# Recognition of an RCK C-terminal domain protein by a minibinder

The target was an RCK C-terminal domain-containing protein from Streptomyces, and the sequence used may represent one domain of it. Its binding site was an exposed β-strand edge, flanked by a helix and by loops bearing charged and polar side chains.

Target sequence: MRIDVRVGAEADELRSLHQWLGADREIRRSSSLALQEQPPEPGHMGGLLDVIQLVTDNGWSAASFVVALAAWKRTRPQDPRIEIRRGDTVIVLTQGSDAEIERVIRALETSTEDEAPGT

Starting 65-residue minibinder: SPRKLLKVIKEDDKGNTYIFRFYDDLVKATAYYKDGSRPRNLIFASYDDMTDEEIVKYAIDFFEN

The two are predicted to dock like this:
Amino acid sequence: MRIDVRVGAEADELRSLHQWLGADREIRRSSSLALQEQPPEPGHMGGLLDVIQLVTDNGWSAASFVVALAAWKRTRPQDPRIEIRRGDTVIVLTQGSDAEIERVIRALETSTEDEAPGT
Amino acid sequence: SPRKLLKVIKEDDKGNTYIFRFYDDLVKATAYYKDGSRPRNLIFASYDDMTDEEIVKYAIDFFEN
Repeated sequence: MRIDVRVGAEADELRSLHQWLGADREIRRSSSLALQEQPPEPGHMGGLLDVIQLVTDNGWSAASFVVALAAWKRTRPQDPRIEIRRGDTVIVLTQGSDAEIERVIRALETSTEDEAPGT
Repeated sequence: SPRKLLKVIKEDDKGNTYIFRFYDDLVKATAYYKDGSRPRNLIFASYDDMTDEEIVKYAIDFFEN
């Protein structure tokens, strides 16, 4: 599974998040991380965008991932918004409250509901 | 008590359609492109700190880039 992460801040924030996620033991065990240029959308001439790509395995946890994002966000003076893309859907994490974290987790898990795990 | 669903539809000058569904705890925005590109979805998992106008502006800027 592939997930792309952007932050609504300068490139230094994305590099900080990349280092943070790369230091998280659960994320390292369940995913590969890359800091990459995001391809432009079709028909758009927009500038180059940096993203963090995660390629995940079956041991990946949405909860561990979202908690790590929220924890990082709390360390940032700018309190940046985090954009999490899976397929055609992007989820915006704005506050980092426990209720928001739960909703982000469910939204990420809902995008896999078309797969029937264990049936 | 549960809040009522508010639905807002916006169109841009390129013929794209943006549909916003405001729920009591989150907002779902969907972009439908005139050129037939796949629809895009944006979910605000919280909007307590954002006005309806701020959400619409963020989403349209996102969908246009």

All structures and binding effects described here were computed, and none is an experimental observation.

The binder's fourth strand paired with the target's edge, with binder N41, I43 and the adjoining A45 making backbone hydrogen bonds to target D88, V90 and V92. From the binder's helix, Y58 and F62 lay against the target's sheet, while binder R38 formed a salt bridge with target D88.

Each mutant was made from, and compared with, the current lead, initially the starting design. Below, target residues are labelled as such, and all others belong to the binder.

## 1. L42M/A45N/S46N/D48S

Strand residue L42 rested on target V90 and V92. In the following loop, A45 hydrogen-bonded through its backbone to target V92 and R103, S46 bonded to target Q95, and both touched target E100. D48 grazed target Q95.

The mutant was a far poorer predicted binder and was set aside. It could not be placed reliably on the target. Asparagine may have crowded the end of the paired strand at position 45, although any of the mutations could have contributed.

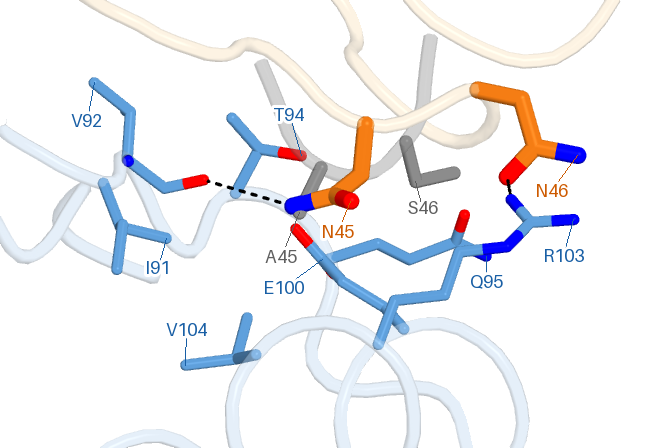
A45N and S46N, with old side chains in gray and new ones in orange, beside target I91, V92, T94, Q95, E100, R103 and V104 in blue. These views use one predicted model apiece and draw its polar contacts as dashes; a bond that most other predictions lack is treated as absent in the text.

## 2. N41Y/A45I

N41 paired with the backbone of target D88 and V90 and leaned on target T89. A45 lay at the other end of the pairing, against the target's helix.

Predicted affinity decreased sharply, and no dependable complex emerged. Branched isoleucine may have been too bulky for the space occupied by alanine, but its effect was not separated from that of the tyrosine.

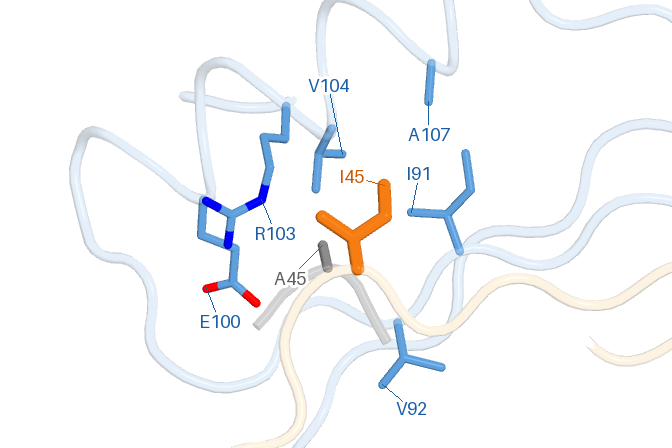
A45I among target I91, V92, E100, R103, V104 and A107.

## 3. D25K/R38M/D49Y/Y58W

In the loops, D25 touched target R103, R38 paired with target D88, and D49 brushed target Q95. Y58 lay on target R81 and V92 and hydrogen-bonded to target E83.

The combination was predicted to be harmful. K25 still touched target R103 and Y49 met target Q95, but M38 had no lasting partner. W58 preserved the ring contacts without the hydrogen bond. The loss of two polar links plausibly outweighed the added hydrophobic surface.

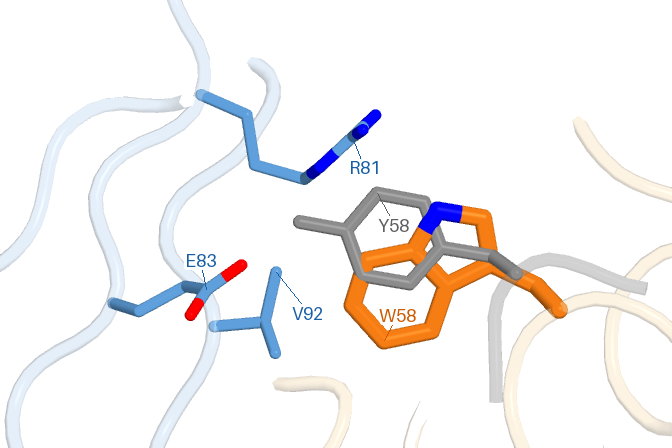
Y58W beside target R81, E83 and V92.

## 4. N41S/Y58F

These mutations shortened N41, which lay against target T89, and removed the Y58 hydroxyl that bonded to target E83.

The modelled interaction became much weaker. S41 retained the asparagine's contacts, whereas F58 only skimmed target R81, E83 and V92. This suggested that the hydroxyl helped seat the ring, though a cost from serine could not be excluded.

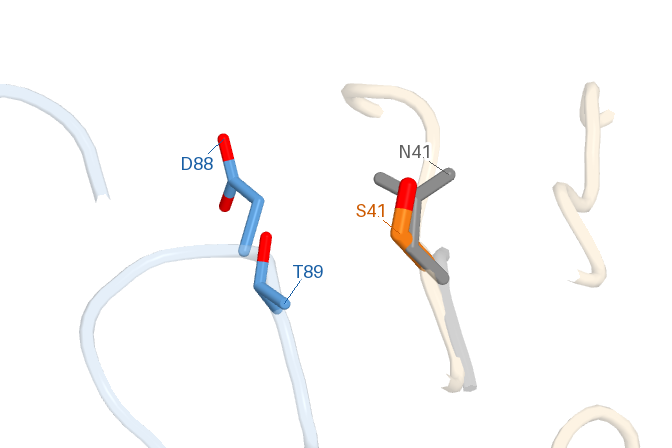
N41S beside target D88 and T89.

## 5. R38E/P39I

In the loop before the pairing strand, R38 formed its salt bridge with target D88, which P39 touched only lightly.

Predicted affinity decreased. Neither new residue held a contact, and S46 lost its hydrogen bond to target Q95. Charge reversal near an aspartate was a likely cause, and removing proline may also have loosened the loop.

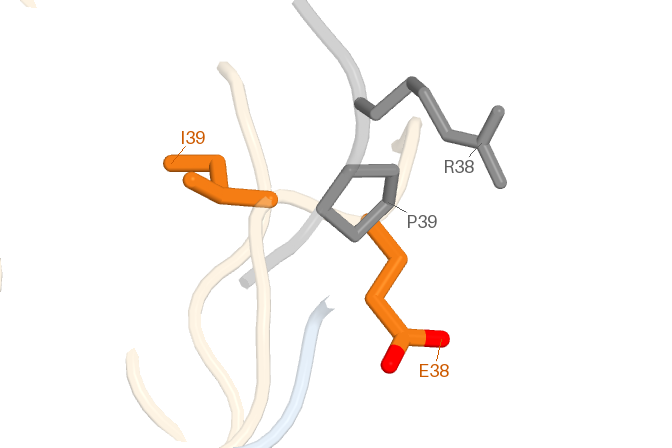
R38E and P39I, with the old binder superimposed on the new pose.

## 6. D24E/F62S

Loop residue D24 had no consistent partner, while F62, on the helix, covered target E83 and V90.

This mutant was a better predicted binder and became the current lead. Neither E24 nor S62 engaged the target steadily, so the contacts did not explain the gain. The aromatic ring at position 62 appeared dispensable.

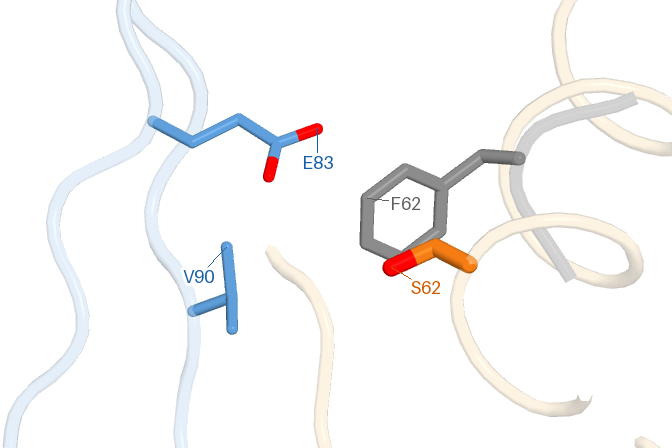
F62S beside target E83 and V90.

## 7. R38F/P39N/A45I/D49Y

In the new lead, R38 and D49 formed salt bridges with target D88 and R81, respectively. P39 grazed target D88, and A45 sat against target V92, E100 and R103.

The mutations were expected to reduce affinity greatly, and the binding geometry became uncertain. Removing both salt bridges while enlarging position 45 probably disturbed both ends of the strand.

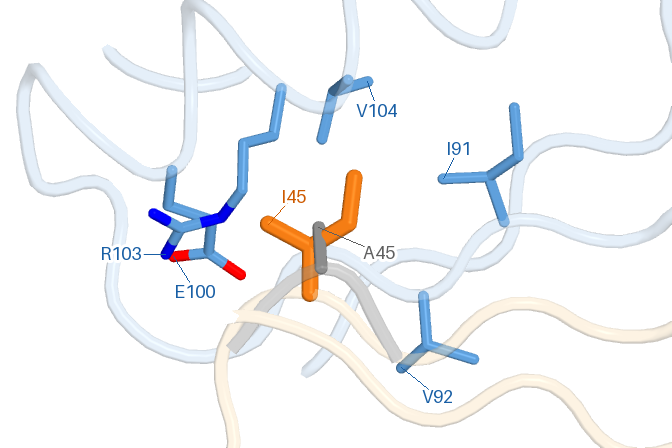
A45I laid onto the earlier design's pose, near target I91, V92, E100, R103 and V104.

## 8. D12E/D48E

Two acidic side chains were each lengthened by a methylene group. D12, in the first strand, made no sustained contact, and loop residue D48 just reached target Q95.

Predicted affinity increased, and both mutations were carried forward. The glutamates engaged the target no more than the aspartates had. Elsewhere, R38 settled against target D88, while D25 lost a salt bridge to target R103. These changes offered no clear explanation.

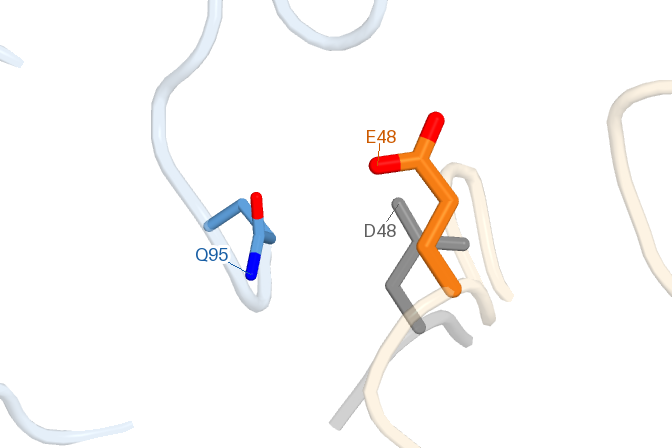
D48E near target Q95.

## 9. D49P/Y58A

D49 now hydrogen-bonded to target Q95. Y58 lay across target R81, E83 and V92, bonding to the glutamate.

The pair was predicted to be very harmful. P49 scarcely reached target Q95, A58 held no contact, and L42 and A45 lost their packing against target V90 and E100, respectively. Removing the ring probably deprived the strand of support, and proline may have distorted the loop.

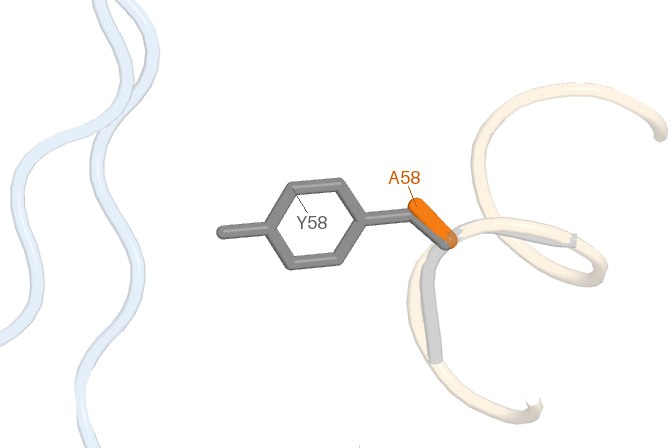
Y58A, with the old binder overlaid on the new pose.

## 10. R40E/D49N

Strand residue R40 sat near another positive charge, target R85, while D49 bonded to target Q95.

The modelled interaction weakened markedly. E40 found no stable partner, N49 made only glancing contacts, and Y58 came away from target V92. Any relief of repulsion was apparently outweighed, perhaps by the lost hydrogen bond or by placing an acid near target D88.

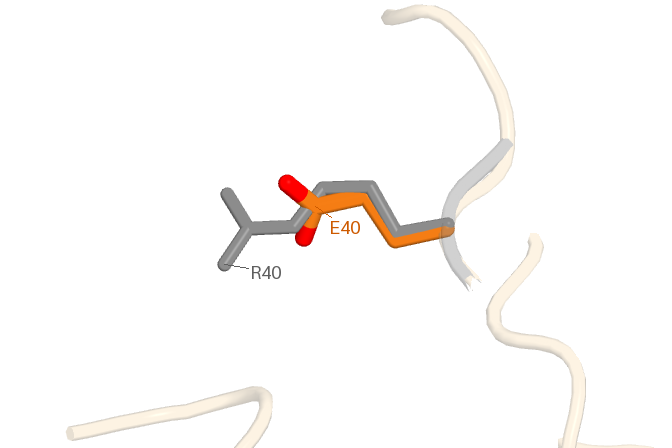
R40E, with the old binder superimposed on the new pose.

## 11. R38A/L42F

R38 lay against target D88 in a salt bridge, and L42 rested on target V90 and V92.

The result was a much poorer predicted binder. A38 hardly reached target D88. F42 still met both valines, but the binder shifted, separating F44 from target V92 and Y58 from target R81. The larger ring may have acted as a wedge, compounding the loss of the charge pair.

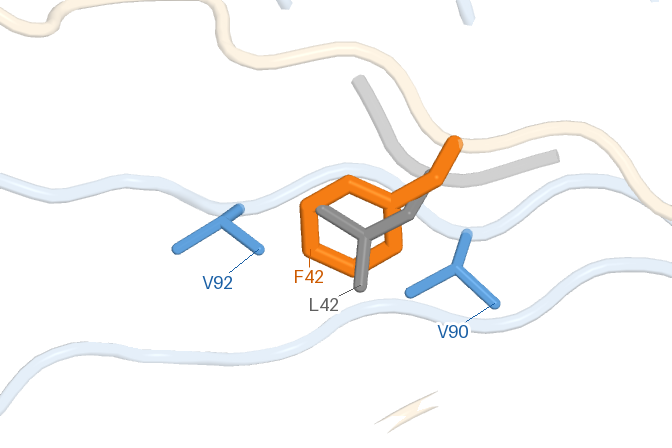
L42F against target V90 and V92.

## 12. A45G/S46V

A45 made backbone hydrogen bonds to target V92 and R103, and S46 made one to target T94. Both touched target E100.

Predicted affinity fell steeply. The binder adopted a different pose, with G45 brushing target H18 and V46 lacking a steady partner. Flexible glycine and branched valine may each have disfavored the loop shape that completed the strand pairing.

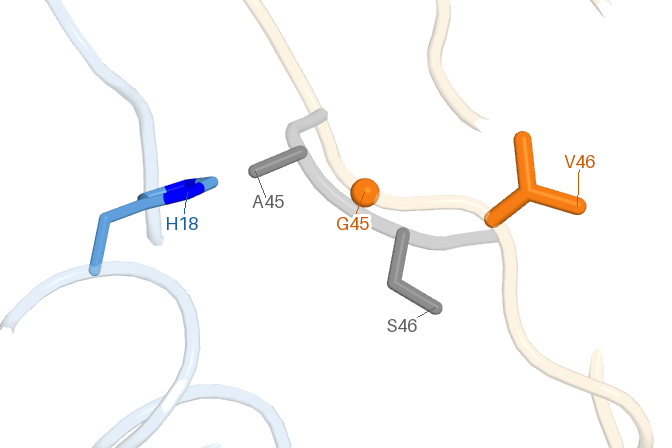
A45G and S46V with target H18, the old binder overlaid on the new pose.

## 13. D25A/N41D/F44S/S62Y

D25 touched target R103, N41 paired with target D88 and V90, F44 covered target V92, and S62 grazed target E83.

This set was expected to reduce affinity severely, and it yielded no trustworthy pose. Possible causes included the loss of hydrophobic cover at position 44 and repulsion between D41 and target D88.

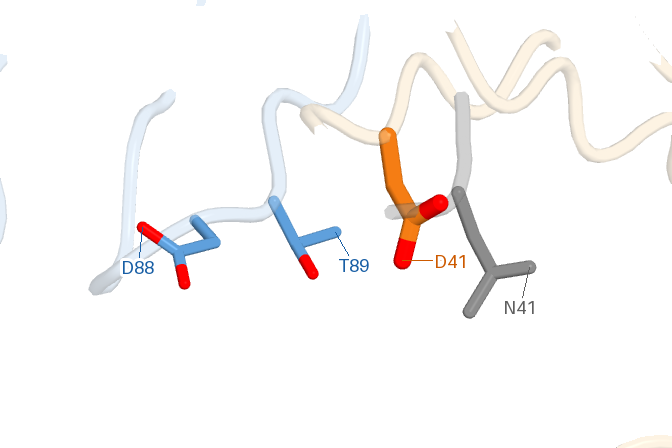
N41D beside target D88 and T89.

## 14. S1G/N41Y/D49T/S62K

Terminal S1 had no regular partner. N41 paired with the target's strand beside target T89, D49 bonded to target Q95, and S62 lay at the fringe of target E83.

The modelled interaction grew stronger, making this mutant the current lead. G1 remained uninvolved. Y41 kept the backbone bonds and spread over target D88, T89 and P117, while T49 rested on target Q95. K62 formed a salt bridge with target E83, despite the nearby positive charge of target R6.

Broader packing and the new charge pair were plausible contributors, though neither was tested alone. The tolerance of N41Y here also pointed toward A45I as the difficulty in mutant 2.

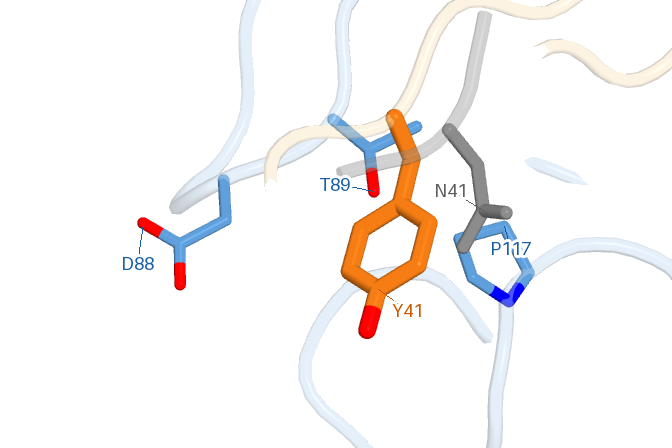
N41Y beside target D88, T89 and P117.

## 15. R38V/Y58F

R38 now formed salt bridges with both target E41 and D88. Y58 still lay on target R81 and V92 and bonded to target E83.

Predicted affinity decreased substantially. V38 only skimmed target D88, and F58 touched target E83 and V92 without a hydrogen bond. As in mutant 3, nonpolar surface seemed a poor substitute for these polar links.

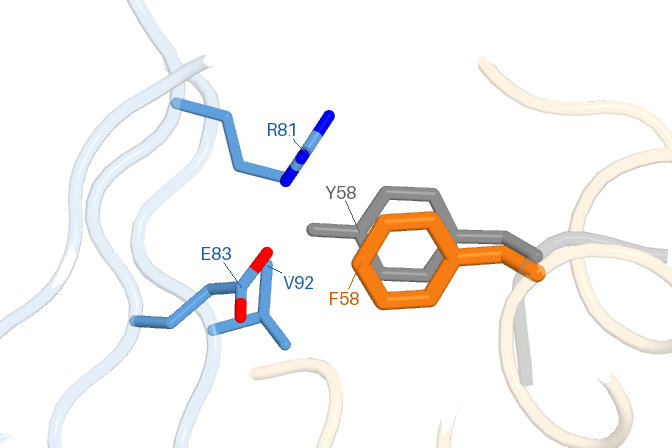
Y58F beside target R81, E83 and V92.

## 16. D25E/R40A

D25 leaned on target R103. In this lead, R40 lay against target M45 and formed a salt bridge with target D88.

The mutations were predicted to be strongly harmful. E25 merely brushed target R106, A40 held no contact, and E48 lost its hydrogen bond and packing with target Q95. Together with mutant 10, this suggested that arginine's reach and charge were useful at position 40.

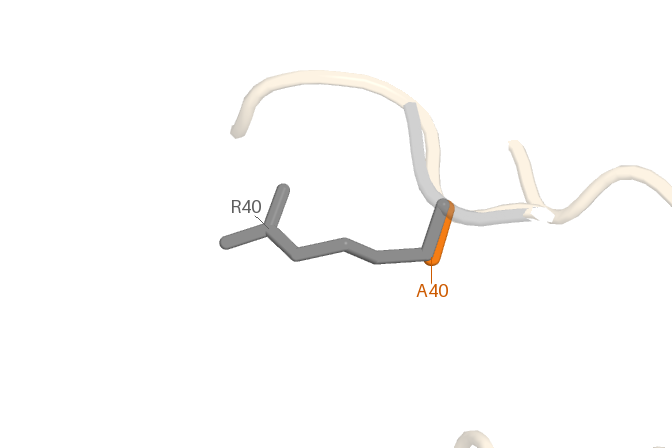
R40A, with the old binder laid over the new pose.

## 17. R38E/L42F

R38 bridged target E41 and D88, while L42 contacted target V92.

This mutant was a far poorer predicted binder, leaving the current lead unchanged. F42 reached both target V90 and V92, but E38 had no steady partner and R40 moved near the like charge of target R85. Extra hydrophobic contact apparently could not offset a charge reversal beside two acids, and the ring itself may have fitted poorly.

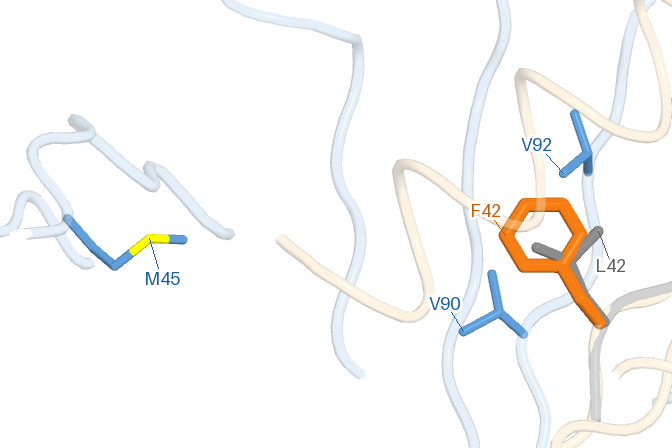
L42F with target M45, V90 and V92.

## The final design and what the target favored

The best design was mutant 14, a far better predicted binder than the starting design. It carried S1G/D12E/D24E/N41Y/D48E/D49T/F62K.

Final sequence: GPRKLLKVIKEEDKGNTYIFRFYEDLVKATAYYKDGSRPRYLIFASYETMTDEEIVKYAIDKFEN

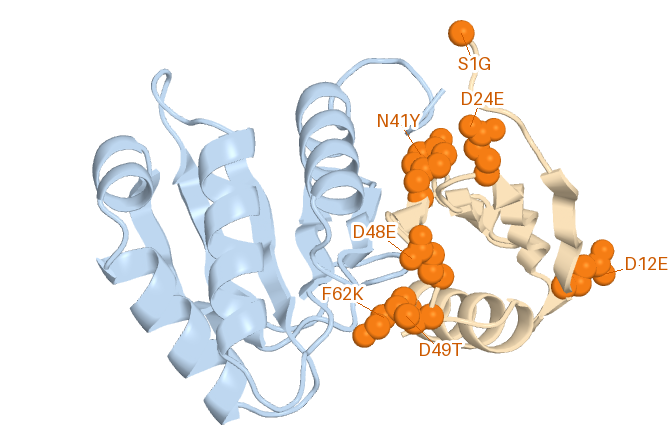
The final complex, with the target in pale blue, the binder in pale orange and side chains that differ from the start as orange spheres.

Because mutations always came in groups, preferences at single positions remained inferences. The predictions favored a strand paired through positions 41, 43 and 45 with target D88, V90 and V92. Hydrophobic L42, I43 and F44 covered that edge, tyrosine suited position 41, and alanine fitted position 45 beside the target's helix.

Around the strand, the predictions favored complementary polar groups: arginines at 38 and 40 for target D88, and a tyrosine at 58, offering its ring to target R81 and V92 and its hydroxyl to target E83. Position 62 needed no ring and accommodated a lysine paired with the same glutamate.

The changes to avoid were those that accompanied lower predicted affinity: replacing either arginine or Y58, exchanging A45 for glycine or a larger residue, substituting methionine or phenylalanine for L42, and stripping the ring from F44.